# Designing a minibinder for a Rhodospirillales peptidoglycan-binding protein

The target is a peptidoglycan-binding protein from Rhodospirillales.

Target sequence: MNRSLFAAFLAATAFAAPAYAACPTDSMTPDMYFAYVEGIQKTLTEQGFRPGVIDGKIGPNTRSAIRAYQKAAKLPVDGCPTQELLDHINFSQPKVYGPGKR

Starting binder: MSILEIIKLIRKLILKLRDTIVEIFGELASPEELEKIEIALIKFDVKINQKLRKIERKIDESQ

In silico complex, binder last:
Amino acid sequence: MNRSLFAAFLAATAFAAPAYAACPTDSMTPDMYFAYVEGIQKTLTEQGFRPGVIDGKIGPNTRSAIRAYQKAAKLPVDGCPTQELLDHINFSQPKVYGPGKR
Amino acid sequence: MSILEIIKLIRKLILKLRDTIVEIFGELASPEELEKIEIALIKFDVKINQKLRKIERKIDESQ
Repeated sequence: MNRSLFAAFLAATAFAAPAYAACPTDSMTPDMYFAYVEGIQKTLTEQGFRPGVIDGKIGPNTRSAIRAYQKAAKLPVDGCPTQELLDHINFSQPKVYGPGKR
Repeated sequence: MSILEIIKLIRKLILKLRDTIVEIFGELASPEELEKIEIALIKFDVKINQKLRKIERKIDESQ
């Protein structure tokens, strides 16, 4: 029974995924994740935040638009494409608009 | 009651309906079936809110 090898193995796996461990989206299936990212891209575009192409893929433009929305809406600025974010964009009042909408 | 107030009530109803649908089918549906329902609800929420925002903008422009 070798606890040291187990700990080293866990550390290596944690190192392999540091860039995306900050978002609470790890439990989503790929189809759910794409649905949320696509929906967020559509709603942010409509509200003037410019997430780029609406393709269901989390890229730099989409992350930047999410952060811009979060900053304007006074939410934690984490860039994460969550259900909570999409609900806020869709249902919260007062509405928050980006520079592309006046 | 104004149209803007009606739209606010519609948004509250949409949220309650979504939560109720997920609750009912969360007990009755397989995980795969529930996922398909949830994806459809995401798309519906986006579409209906697009239409509601169009109406809101028209009212704001007319005032």

Every structure here is a computer prediction, and every effect is calculated from the modelled interface, not measured.

## Around target N90 and D87

The first mutant is N49W, in binder helix 2, where N49 rests against target N90. Predicted binding is greatly reduced. The complex cannot be modelled reliably, perhaps because tryptophan is too bulky for this spot.

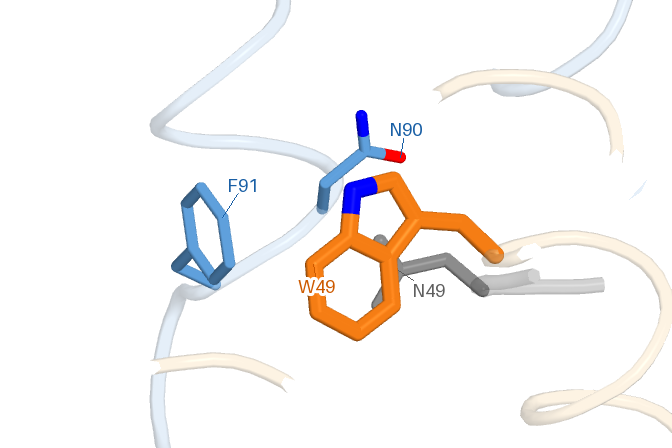
Binder N49W beside target N90 and F91, with the old side chain gray, the new one orange and target residues blue. In every panel, a dashed line is a polar contact in that particular model; some don't hold up in repeat predictions, and the text doesn't count them.

R18Y changes an arginine in binder helix 1 that forms a salt bridge with target D87. This mutation is predicted to impair binding severely. Again no dependable pose emerges. Tyrosine cannot supply the positive charge, and its ring may also fit poorly.

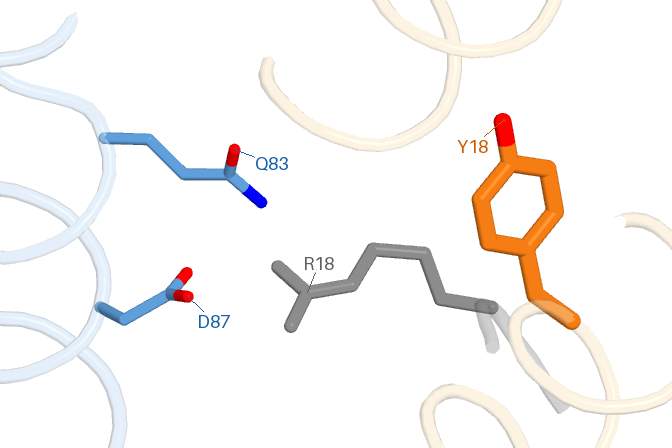
Binder R18Y, overlaid on the earlier design's pose, near target Q83 and D87.

## Helix 2, between target M32 and E46

Binder Q50 lies against target E46. With Q50I, predicted binding is improved, and this mutant becomes the current lead. Isoleucine keeps the contact, and binder R53 now touches E46 too. A nonpolar side chain may sit better against the glutamate's carbon stem.

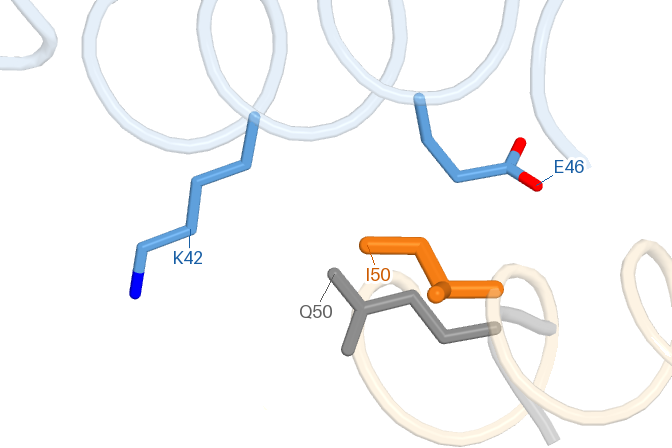
Binder Q50I with target K42 and E46.

R18A/E35P/D60H alters the binder's partner for target D87, a glutamate that hydrogen-bonds to target T29 and touches M32, and an aspartate with no lasting contact. Predicted binding falls sharply. No reliable pose is found. Losing the salt bridge and putting proline in a helix are both plausible causes.

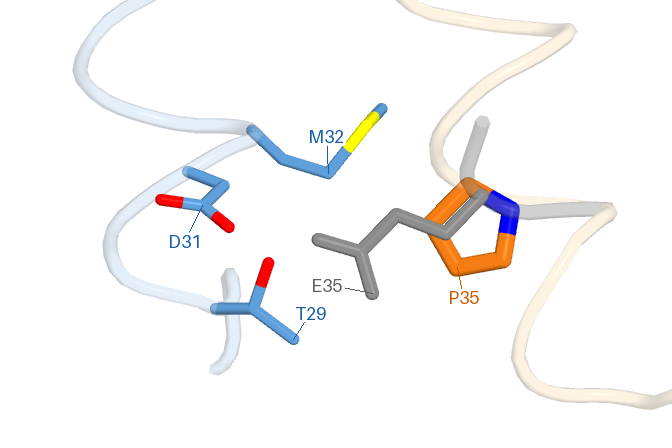
Binder E35P, overlaid on the earlier design's pose, near target T29, D31 and M32.

Next is R53N. Binder R53 touches target E46, K95 and Y97, and hydrogen-bonds to Y97. The mutation is predicted to improve binding and joins Q50I in the current lead. N53 hydrogen-bonds to target E46 and Q47, while binder N49 gains hydrogen bonds to target N90 and K95. A short, neutral amide probably suits this site because it finds polar partners without bringing positive charge near K95.

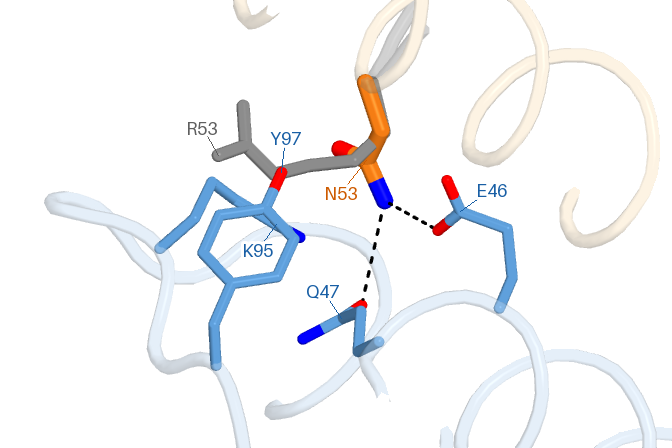
Binder R53N among target E46, Q47, K95 and Y97.

In E38D/I39F/K54R, binder E38 starts against target M32, I39 against target D31, M32 and A35, and K54 only grazes target E46. Predicted binding is much reduced. All three keep their partners, but binder E35 loses its packing against target T29, and binder R11 leaves target F91. The larger phenylalanine may displace the binder, though its effect is not isolated.

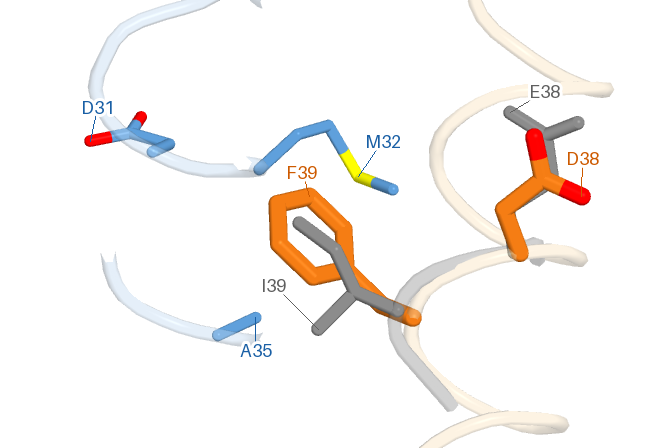
Binder I39F and E38D facing target D31, M32 and A35.

E35P alone replaces the binder glutamate that hydrogen-bonds to target T29 and lies against T29 and M32. It is predicted to impair binding. Proline merely brushes M32, and the hydrogen bond is gone. Those losses, perhaps with a distorted helix, seem to outweigh relief from the nearby negative charge of target D31.

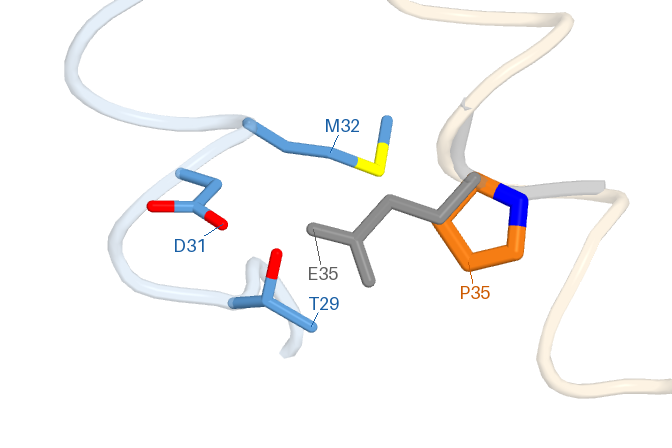
Binder E35P beside target T29, D31 and M32.

N53A trims the binder side chain that hydrogen-bonds to target E46 and Q47. The predicted result is a large loss of binding. Alanine scarcely reaches the target, and binder R57 also loses its hold on target Y97. Asparagine's advantage therefore appears to involve its hydrogen bonds, beyond simply being small and uncharged.

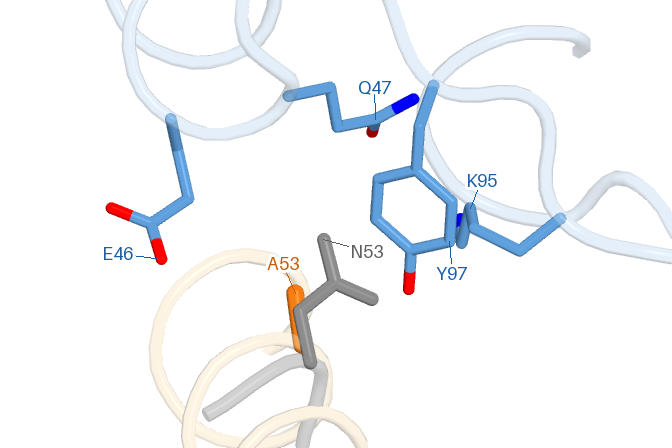
Binder N53A with target E46, Q47, K95 and Y97.

E38K/D45E/D60E changes three acidic binder residues: E38 touches target M32, D45 touches target F91 close to the like-charged D87, and D60 has no steady partner. Predicted binding is improved, so all three mutations enter the current lead. Their contacts stay the same. Elsewhere, binder R11 trades contact with F91 for a hydrogen bond to the backbone of target N90, and binder N49 loses its hydrogen bonds to target N90 and K95. The contacts do not clearly explain the gain, and no single mutation can be credited.

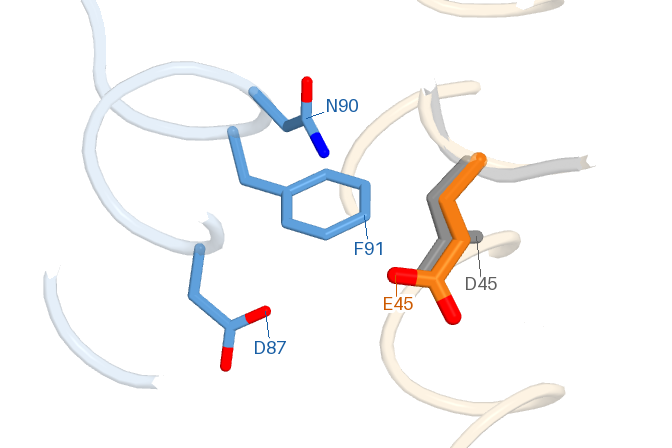
Binder D45E near target D87, N90 and F91.

I50Y puts a ring where the binder's isoleucine lies against target K42 and E46. Predicted binding is essentially unchanged, and the current lead keeps I50. Tyrosine retains only the E46 contact, while hydrogen bonds elsewhere are both gained and lost. Either side chain can apparently offer E46 a suitable nonpolar surface.

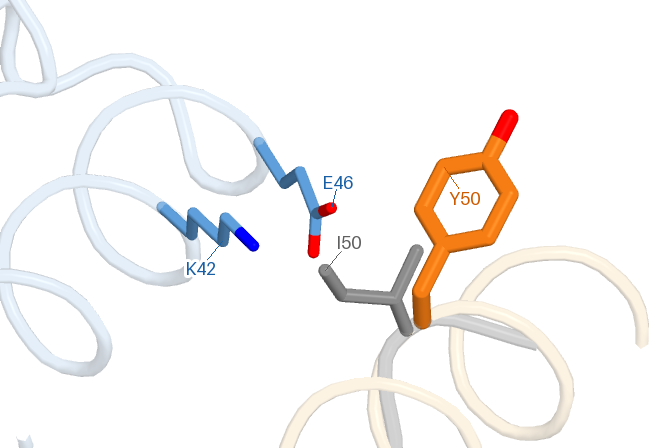
Binder I50Y against target K42 and E46.

## Target F91 and the middle of the interface

L15R/V46T/N53R spans both helices. Binder L15 touches target F91, binder V46 nestles among target G39, K42, T43 and L86, and binder N53 hydrogen-bonds to target E46. Together the mutations are predicted to impair binding greatly. R15 still touches F91, but T46 keeps only K42. R53 abandons E46, hydrogen-bonds to target Q47 and the I89 backbone, and lies against target K95. Lost nonpolar packing and crowded positive charges could both contribute.

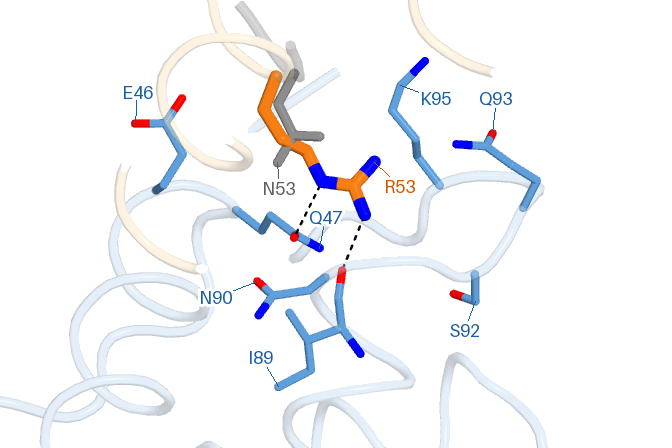
Binder N53R amid target E46, Q47, I89, N90, S92, Q93 and K95.

L15R by itself replaces the binder leucine resting on target F91. Predicted binding stays about level, and the mutation is not carried forward. Arginine keeps the F91 contact and adds a salt bridge to target D87, which binder R18 already engages. An extra salt bridge thus need not help. The previous mutant's predicted loss probably comes from V46T, N53R or both.

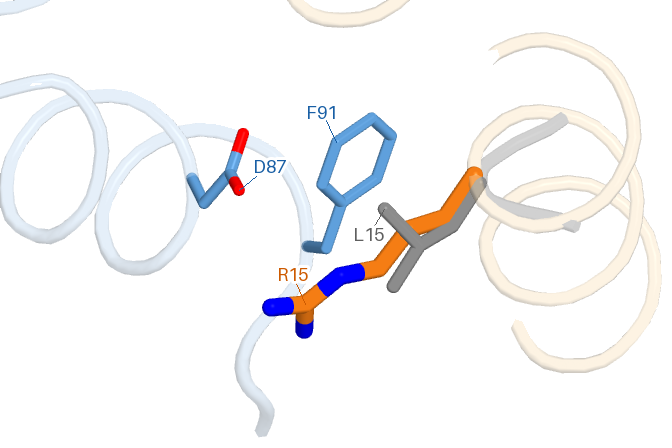
Binder L15R beside target D87 and F91.

L15V/I39V/E56D shortens three binder side chains: L15 on target F91, I39 on target D31, M32 and A35, and E56, which just grazes target K95. Predicted binding drops steeply. Positions 15 and 56 keep their contacts, but V39 reaches only A35, and binder R57 loses its hydrogen bond to target Y97. Poorer filling at position 39 is a likely contributor, though it is not tested alone.

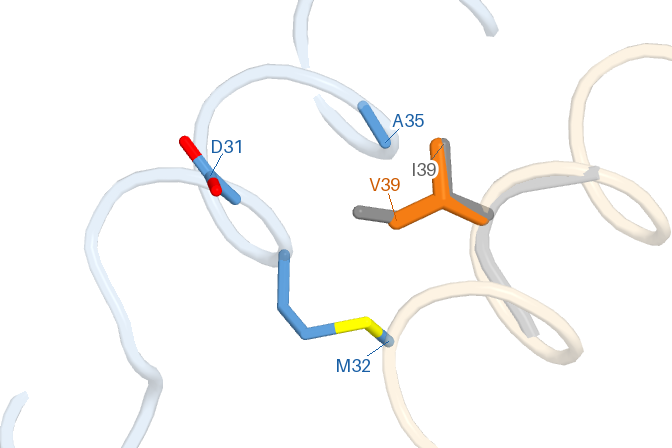
Binder I39V facing target D31, M32 and A35.

In R11T/I42M/N53K, binder R11 initially hydrogen-bonds to the target N90 backbone and touches Q93 and K95. Binder I42 lies on target A35 and Y36, and N53 bonds to target E46. Predicted binding is far weaker. T11 touches only target F91, while M42 adds target L86 to its partners. K53 turns to target Q47 and K95, and binder R57 leaves target Y97. Lysine may share arginine's drawback at position 53, but the lost R11 contacts could matter too.

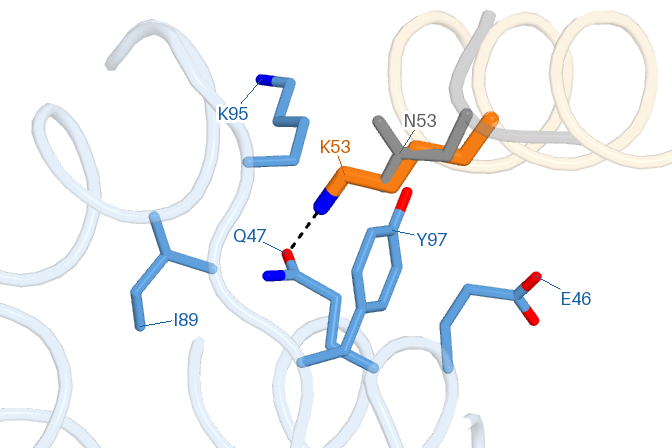
Binder N53K among target E46, Q47, I89, K95 and Y97.

## Charged residues and the interface edges

A29L/I50K/N53R combines a binder loop position lacking steady contact with I50, on target K42 and E46, and N53, hydrogen-bonded to E46. Predicted binding is reduced. L29 finds no partner, K50 touches only E46, and R53 moves to target Y97. Binder R57 also loses its salt bridge with E46. Adding positive charges near this glutamate may disrupt the existing arrangement more than it helps.

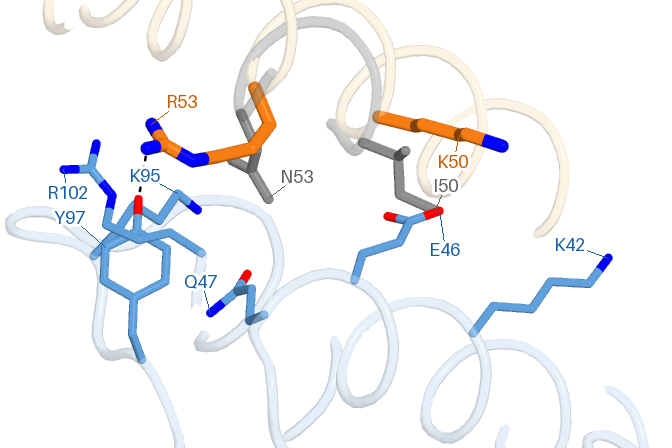
Binder N53R and I50K near target K42, E46, Q47, K95, Y97 and R102.

R18E reverses the charge of the binder residue paired with target D87. This is predicted to impair binding. The salt bridge disappears, E18 only skims target F91, and binder R11 loses its bond to the target N90 backbone. D87 appears to favor a positive partner, although charge alone cannot explain why tyrosine fares worse than glutamate.

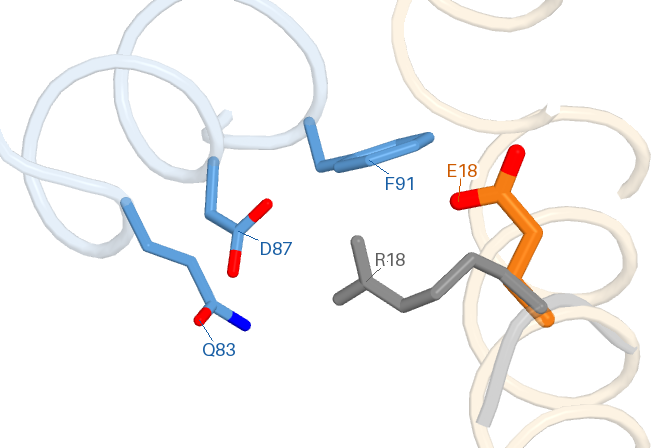
Binder R18E near target Q83, D87 and F91.

I14L/K38W/E56I alters binder residues that touch target F91, touch target M32 and graze target K95, respectively. Predicted binding declines. L14 keeps F91, W38 keeps M32 and adds a hydrogen bond to target Y36, and I56 has no steady contact. Binder R11, N53 and R57 each lose an interaction, which may outweigh the new bond, but no one mutation can be blamed.

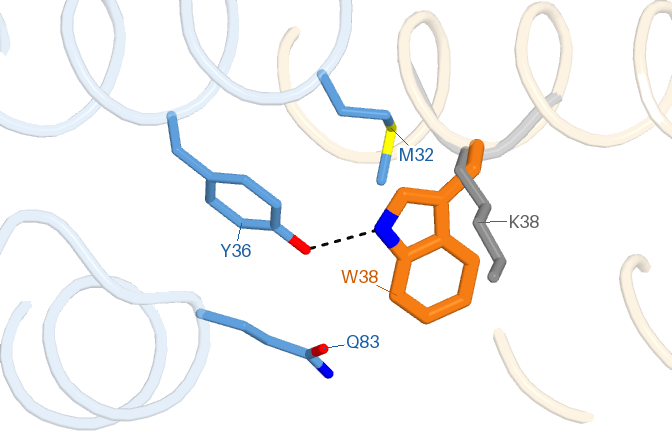
Binder K38W with target M32, Y36 and Q83.

## What the target asks of a binder

The best design carries E38K/D45E/Q50I/R53N/D60E. Its interface is modelled with confidence, and its predicted binding is far better than that of the starting binder.

Final sequence: MSILEIIKLIRKLILKLRDTIVEIFGELASPEELEKIKIALIKFEVKINIKLNKIERKIEESQ

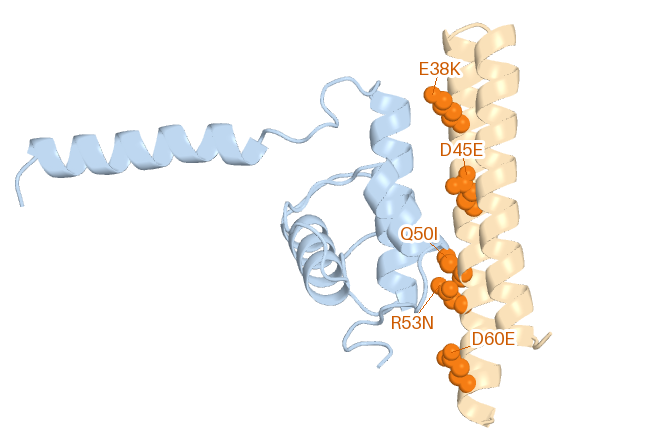
The final complex, with the target pale blue, the binder pale orange and side chains that differ from the start as orange spheres.

The predictions favor a nonpolar stripe on binder helix 2, with I39, I42 and V46 covering the target from M32 to T43 and reaching L86. On helix 1, binder I14 and L15 cover target F91, and arginine is tolerated at 15. Mutants that resize I39 or make V46 polar do poorly in the models, though always alongside other mutations.

Around target E46, the predictions favor isoleucine or tyrosine at binder position 50 and, most clearly, a hydrogen-bonding asparagine at 53. Binder R57 completes this patch by pairing with E46 and bonding to target Y97. Elsewhere, the models favor keeping binder R18 for target D87, E35 for target T29 and probably R11 for the target N90 backbone.

They argue against tryptophan at binder position 49, proline at 35, tyrosine or glutamate at 18, and alanine or a long positive side chain at 53. New contacts alone do not guarantee better predicted binding, so judge each mutation by what it does to the whole interface.